# Designing a nanobody against a GGDEF domain-containing protein

Target, a GGDEF domain-containing protein from Actinomycetes: MTREPFTPTVRSQTDLEAAWRRLMGPWSFGGQSVWMMLIVDDVPLPQLTEITETDEPDVQITANLAALLRRLEDDVVPGARFAFLLSRPGSGFITALDRRRASALYDAARAAAVSCEVVHLATKGAIRPIPPDELDALAPTA

Starting nanobody, numbered sequentially along the chain: DVQLVESGGGLVQPGGSLRLSCAASESMSVNSLYAWYRQGPGEQRELVAVIINGGITAYADSVKGRFTISRDNAKNMVYLLMSNLRPEDTAVYYCNRNFTGPWGQGTQVTVSS

Predicted structure:
Amino acid sequence: MTREPFTPTVRSQTDLEAAWRRLMGPWSFGGQSVWMMLIVDDVPLPQLTEITETDEPDVQITANLAALLRRLEDDVVPGARFAFLLSRPGSGFITALDRRRASALYDAARAAAVSCEVVHLATKGAIRPIPPDELDALAPTA
Amino acid sequence: DVQLVESGGGLVQPGGSLRLSCAASESMSVNSLYAWYRQGPGEQRELVAVIINGGITAYADSVKGRFTISRDNAKNMVYLLMSNLRPEDTAVYYCNRNFTGPWGQGTQVTVSS
């Protein structure tokens, strides 16, 4: 009997979504969390980091995250790409708070000058992207 | 809610060492991020060290090579080992999960020649 390890390669939003589904496992949320994935040479590190129980983002939280991302990029994982997933209970309709939480993550990555993948939202039974262009205005699709 | 209580501070001479402890009131998740911060007189609180899953750590430039963050999940403890202390390391040191409050009382470290 052979066992084939799951070693995802993340090169697209579809790859990233599949990686999130694989690494998060069954969806069960008692509260709001932010999850961080580090991707090195297109391969995500196997353990996710939970940045737990943030409600409304503020300037200090965003600055603290930017400082962390900058230190990780400089000293630990140069050239890494960062990916974030928002998890919460409730429906999969993207709320104004979801947009503000995603915007804060994009702002932190921009301030840290690190590569940030599209942010995803995970709710019961659903995972979907929150692209940065959908925070300001919807971009037309071709 | 997790309560985090800092201890181990004190008065030390330059070049000395201290180990700060952070006790969590609940079991620590291997996925959770823990960090040490410090606040000197009249200054804003600054990130000093962070530990994330897999034992990955990162440090402020001012303490790199001198401070070591570690965690013991079985004991619900986070540690900050401080070596080669300097007067500018004088501050109240705080342990927190992630980047949010509430903040505890902290533990005072004073480095005085």
């Amino acid at each position: 009997m052979t066992r084939e390890p799951f070693t995802p390669t993340v090169r697209s939003q579809t790859d990233l979504e599949a990686a999130w589904r694989r690494l998060m496992g069954p969806w069960s949320f008692g509260g709001q969390s932010v999850w961080m994935m580090l991707i090195v040479d297109d391969v995500p590190l196997p353990q996710l980091t939970e940045i737990t129980e943030t409600d409304e983002p503020d300037v200090q939280i965003t600055a603290n995250l930017a400082a962390l991302l900058r230190r990780l990029e400089d000293d630990v994982v140069p050239g890494a790409r960062f990916a974030f997933l928002l998890s919460r209970p409730g429906s999969g309709f993207i709320t104004a708070l979801d947009r503000r939480r995603a915007s804060a993550l994009y702002d932190a990555a921009r301030a840290a000058a690190v590569s940030c993948e599209v942010v995803h939202l995970a709710t019961k039974g659903a995972i979907r992207p929150i692209p940065p262009d959908e925070l300001d205005a919807l971009a037309p699709t071709a | 809610d997790v309560q985090l209580v800092e201890s181990g501070g004190g008065l030390v001479q330059p070049g000395g060492s201290l180990r700060l402890s952070c006790a969590a009131s609940e079991s620590m998740s291997v996925n959770s991020l823990y960090a040490w911060y410090r606040q000197g007189p009249g200054e804003q609180r600054e990130l000093v060290a962070v530990i994330i899953n897999g034992g990955i750590t990162a440090y402020a430039d001012s303490v790199k090579g001198r401070f070591t963050i570690s965690r013991d999940n079985a004991k619900n403890m986070v540690y900050l080992l401080m070596s080669n202390l300097r007067p500018e390391d004088t501050a109240v040191y705080y342990c927190n999960r992630n980047f949010t409050g509430p903040w505890g009382q902290g533990t005072q470290v004073t480095v005085s020649s």

All structures and binding effects here are computed, and experiments would be needed to confirm them.

## CDR1 and the target strand

Consider Ser32→Arg with Leu33→Asn, which is predicted to worsen binding greatly. In CDR1, Ser32 only grazes target Glu50, whereas arginine forms salt bridges with Glu50 and Glu53. Leu33 rests against target Thr49, but asparagine merely brushes the strand. Lost hydrophobic contact may outweigh the charge pairing, though the mutations are not tested separately.

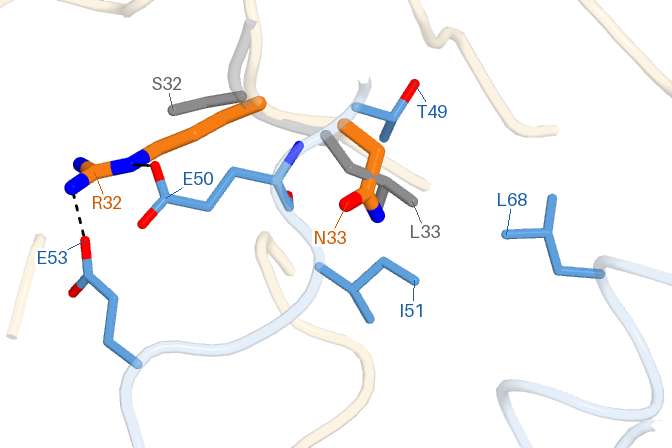
Ser32→Arg and Leu33→Asn near target Thr49, Glu50, Ile51 and Glu53, with old side chains gray, new ones orange and target residues blue. Dashes in these pictures mark polar contacts in a single prediction; the description keeps to bonds found in a majority of the models.

The predicted outcome of Ser32→His with Asn98→Arg is an improvement in target engagement. Histidine lies against target Glu50 and hydrogen-bonds to it, while CDR3 position 98 trades contact with target Ile51 for Thr52. Either change could be responsible, and both enter the working design.

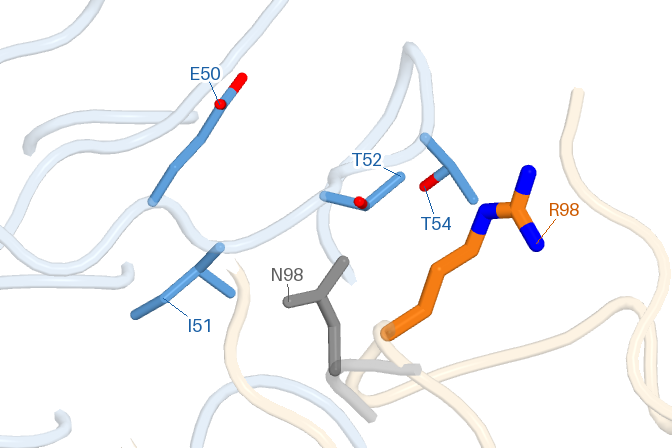
Asn98→Arg near target Glu50, Ile51, Thr52 and Thr54.

For the Leu33→Ile variant, the modelled interface binds worse. Isoleucine touches target Thr49 and Ile51, but leucine's backbone hydrogen bond with Glu50 disappears, as does the bond from binder Asn53 to the target Leu48 backbone. Branching next to the backbone may disturb the loop's alignment with the strand. Leu33 stays.

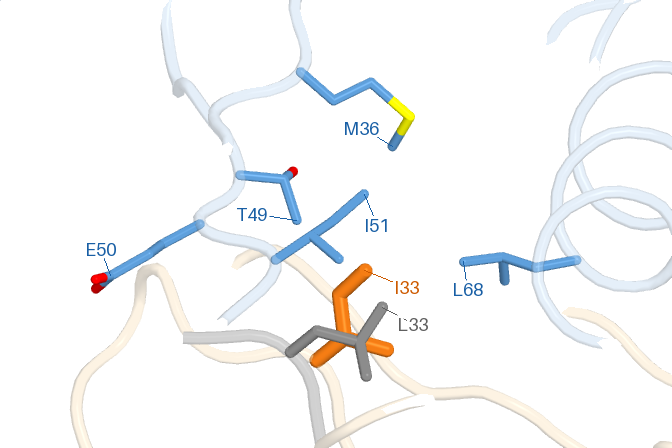
Leu33→Ile near target Thr49, Glu50 and Ile51.

## CDR3 and the adjoining helix

Consider Arg98→Asn with Phe99→Lys, which is expected to weaken binding severely. Beforehand, Arg98 meets target Thr52, while Phe99 nestles among Ile51, Ile61, Asn64, Leu65 and Leu68. The mutant cannot be placed reliably on the target. Since the starting design accommodates Asn98, the likelier cause is a charged lysine in this largely hydrophobic pocket.

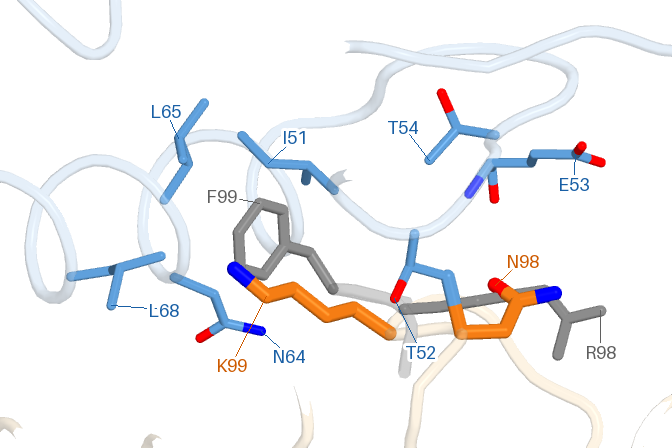
Arg98→Asn and Phe99→Lys near target Ile51, Thr52, Asn64, Leu65 and Leu68.

The computed outcome of Ile56→Val with Arg98→Lys is a loss of engagement. In CDR2, valine preserves the contact with target Val76, and in CDR3, lysine keeps Thr52 and adds Thr54. These contacts do not explain the decline, and neither mutation is kept.

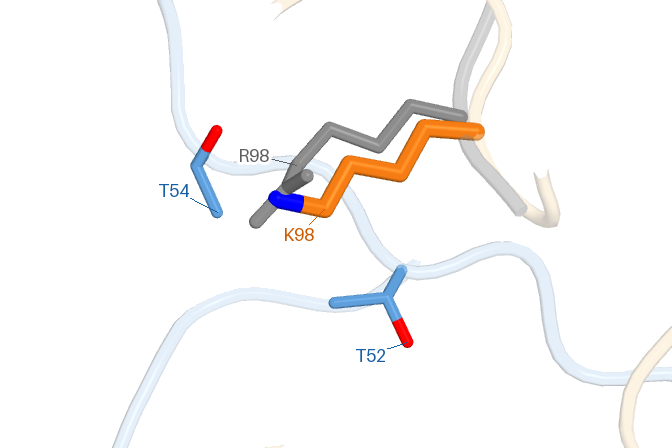
Arg98→Lys near target Thr52 and Thr54.

For the Phe99→Leu variant, the interface is predicted to bind better. Leucine gives up target Leu68 but retains Ile51, Ile61, Asn64 and Leu65, along with the backbone hydrogen bond to Asn64. A smaller hydrophobic side chain appears sufficient, although the contacts do not reveal why it does better here. Leu99 joins the working design.

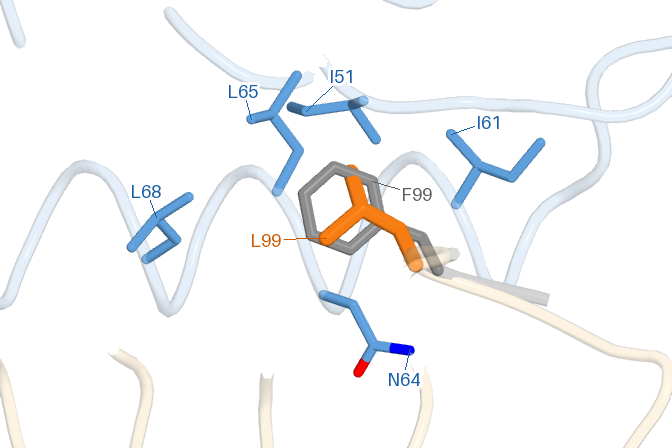
Phe99→Leu among target Ile51, Ile61, Asn64, Leu65 and Leu68.

## CDR2 and the helix face

Consider Val50→Leu with Arg97→Ile, which is predicted to worsen binding. In CDR2, leucine extends valine's contact with target Leu68 to Leu72, and binder Leu33 also reaches Leu68. In CDR3, however, isoleucine touches target Thr52 without replacing arginine's hydrogen bond, and binder His32 loses a bond to that same threonine. The polar losses may outweigh the added packing, and the pair is dropped.

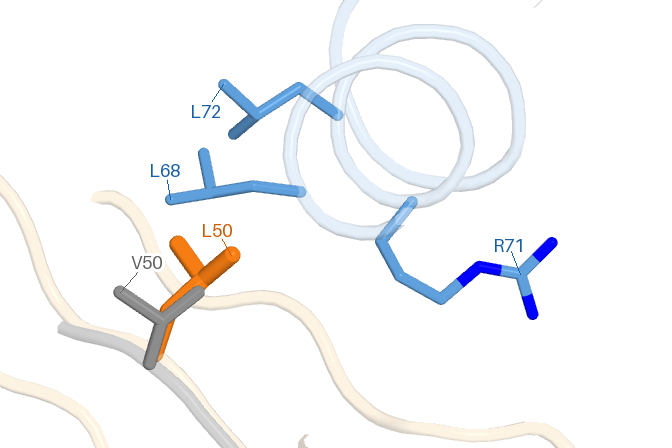
Val50→Leu near target Leu68, Arg71 and Leu72.

The modelled outcome of Ala58→Val is improved engagement. Alanine at this CDR2 position meets only target Arg71, whereas valine also reaches Leu72. Its extra methyl groups plausibly fill space against the hydrophobic helix face. Val58 is carried forward.

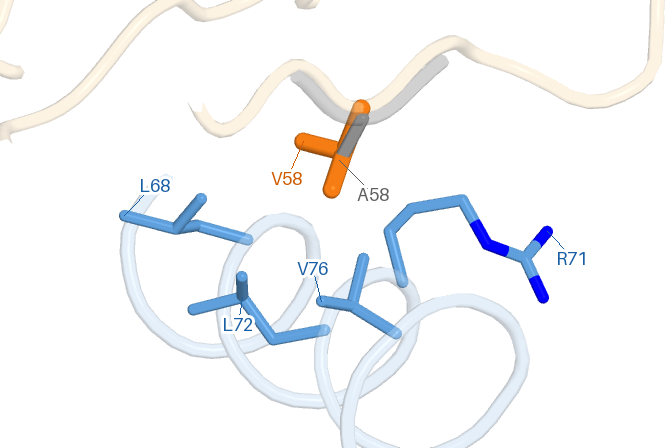
Ala58→Val near target Leu68, Arg71, Leu72 and Val76.

## Around the strand and its neighboring loop

For the Asn31→His variant, the predicted interface binds about equally well. This CDR1 residue keeps its contact with target Trp35 and its backbone bond with Glu50, and gains a hydrogen bond to the Leu48 backbone. Meanwhile, binder His32 loses its Ile51 contact and its bonds to the Glu50 and Thr52 backbones. Gains and losses may cancel, and Asn31 stays.

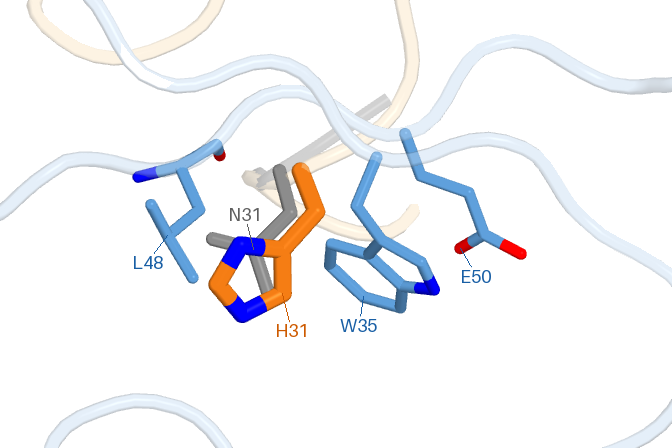
Asn31→His near target Trp35, Leu48 and Glu50.

Consider Asn53→Glu with Arg98→Lys, which is expected to reduce binding. In CDR2, glutamate retains the contact with target Gln47 and the hydrogen bond to the Leu48 backbone, but no longer nestles against Leu48. Binder Ile52 also loses target Leu72, while Lys98 still meets Thr52. Looser CDR2 packing could be responsible, but Lys98 has now appeared in two weaker candidates and may contribute. Neither mutation is retained.

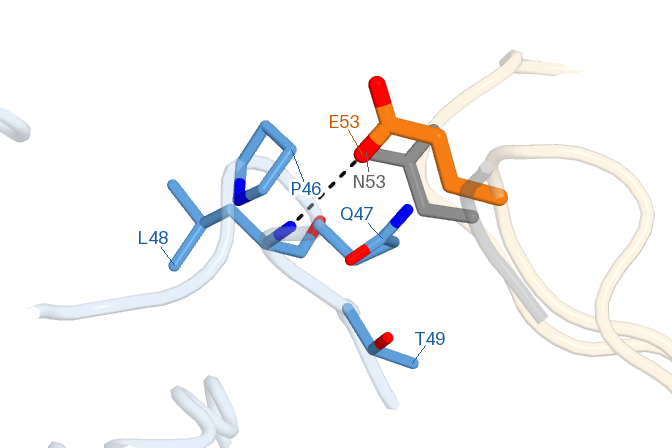
Asn53→Glu near target Pro46, Gln47, Leu48 and Thr49.

The computed outcome of Met28→Ile is essentially no change in engagement. Neither residue at this CDR1 position touches the target consistently, which probably explains the indifference. Binder Asn31 loses its contact with target Trp35 at no evident cost. Met28 remains.

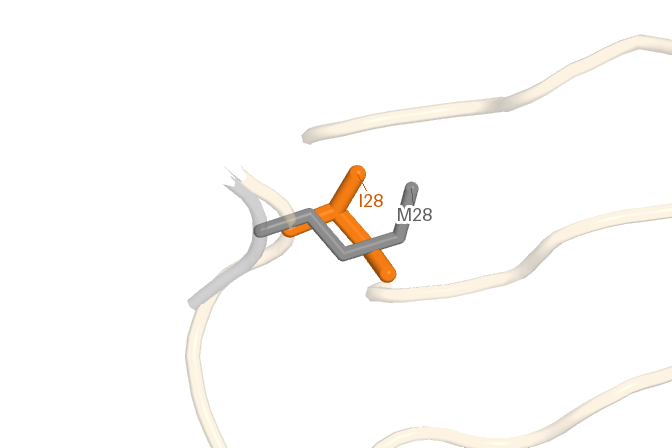
Met28→Ile, with no target residue close enough to be drawn.

## The pocket and the strand edge

For the Leu99→Phe variant, the modelled interface binds much as before. Both residues contact target Ile51, Ile61, Asn64 and Leu65 and make the backbone bond to Asn64. Leucine's earlier advantage therefore does not recur with Val58 present, suggesting that hydrophobic character matters more than the exact side chain. The working design keeps Leu99.

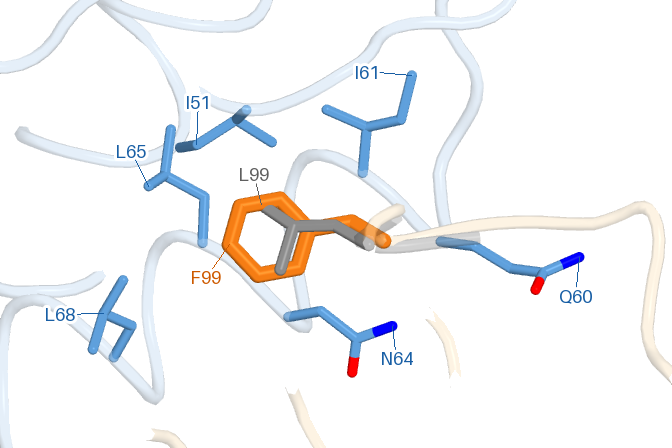
Leu99→Phe among target Ile51, Ile61, Asn64 and Leu65.

Consider Asn31→Leu with Leu33→Ile, which is predicted to worsen binding. Leu31 preserves the contact with target Trp35 and the backbone bond with Glu50. Ile33 still touches target Ile51 but again lacks its own backbone bond with Glu50, and binder His32 loses Ile51 and its bonds to the target backbone. Because Ile33 was unfavorable alone, it is the likelier cause. Both mutations are set aside.

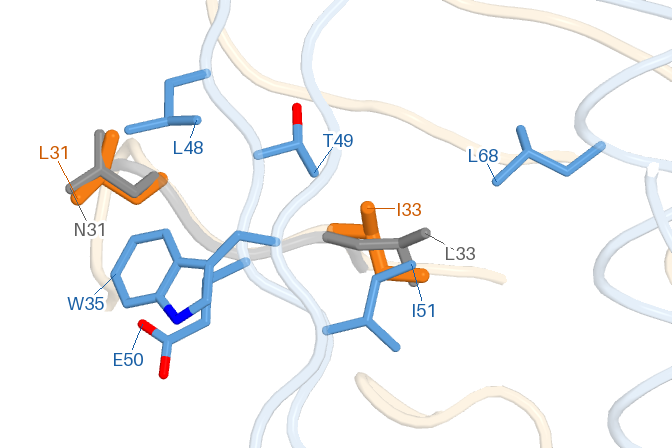
Asn31→Leu and Leu33→Ile near target Trp35, Thr49, Glu50 and Ile51.

The expected outcome of Arg98→Val is weaker engagement. Valine still touches target Thr52, and binder Leu33 gains Thr49, but His32 loses Ile51 and its bonds to the Glu50 and Thr52 backbones. Arginine may help position CDR1, although the His31 candidate loses those same contacts without a net penalty, so the explanation is incomplete. Arg98 stays.

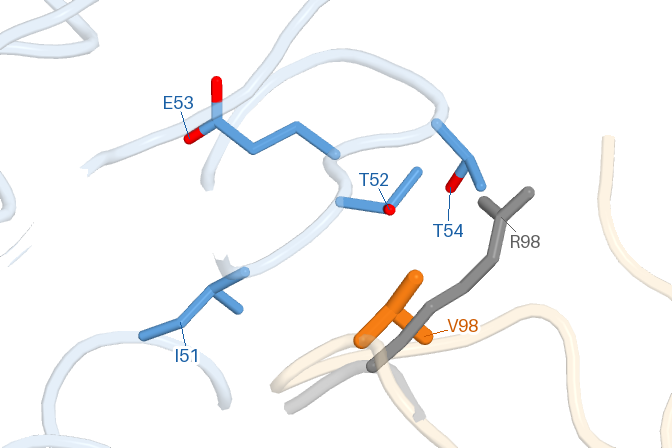
Arg98→Val near target Ile51, Thr52, Glu53 and Thr54.

For the Ile52→Glu variant, the interface is predicted to bind far worse. Isoleucine in CDR2 spans target Thr49 and Leu72, linking strand and helix. Glutamate keeps both contacts and even hydrogen-bonds to Thr49. Stripping water from a carboxylate beside Leu72 probably costs much more than that bond repays, so Ile52 is retained.

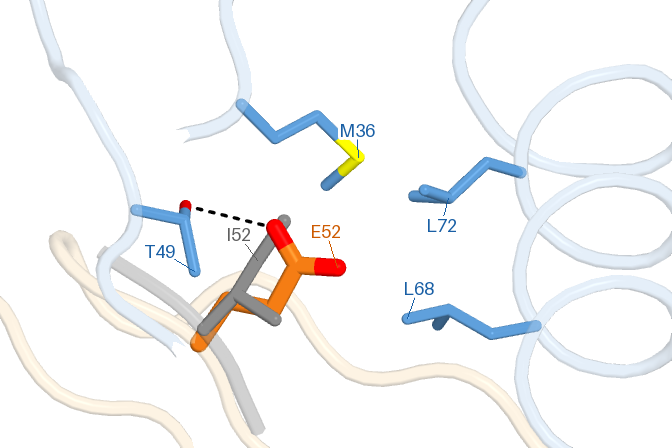
Ile52→Glu near target Met36, Thr49, Leu68 and Leu72.

## The whole interface

The best design carries Ser32→His, Ala58→Val, Asn98→Arg and Phe99→Leu. It is predicted to bind far better than the starting nanobody, with a confidently modelled interface.

Final sequence: DVQLVESGGGLVQPGGSLRLSCAASESMSVNHLYAWYRQGPGEQRELVAVIINGGITVYADSVKGRFTISRDNAKNMVYLLMSNLRPEDTAVYYCNRRLTGPWGQGTQVTVSS

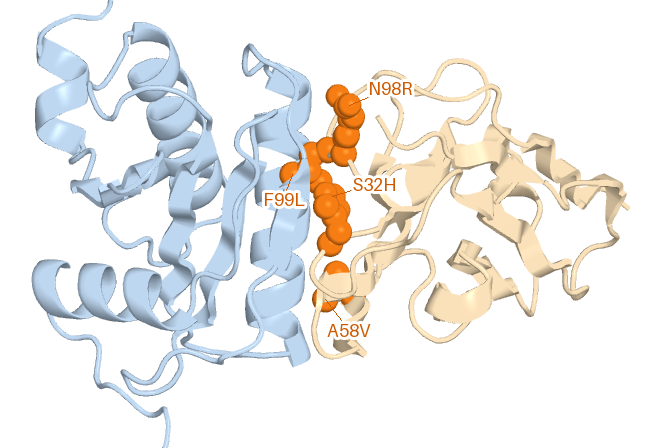
The final complex, with the target pale blue, the binder pale orange and side chains that differ from the start as orange spheres.

Along the target strand from Thr49 to Thr52, the predictions favor hydrogen bonding supported by close packing. Binder Asn31 and Leu33 pair with the Glu50 backbone, His32 bonds to Glu50 and Thr52, and Arg97 and Arg98 also engage Thr52. Leucine is preferred over isoleucine at position 33, and arginine over valine at 98, while position 31 tolerates histidine.

Against the helix, the predictions favor hydrophobic side chains: leucine or phenylalanine at binder position 99 beside target Ile61 and Leu65, and isoleucine at 52 and valine at 58 beside Leu72. Binder Leu47, Val50 and Ile56 extend this surface. Framework Asp61 and Lys64 form salt bridges with target Arg71 and Asp75, though neither is varied.

The predictions disfavor charge within the hydrophobic contacts, clearly at binder position 52 and probably at 99. They also caution against giving up the packing or backbone bonding of Leu33, even for a variant that offers new salt bridges nearby.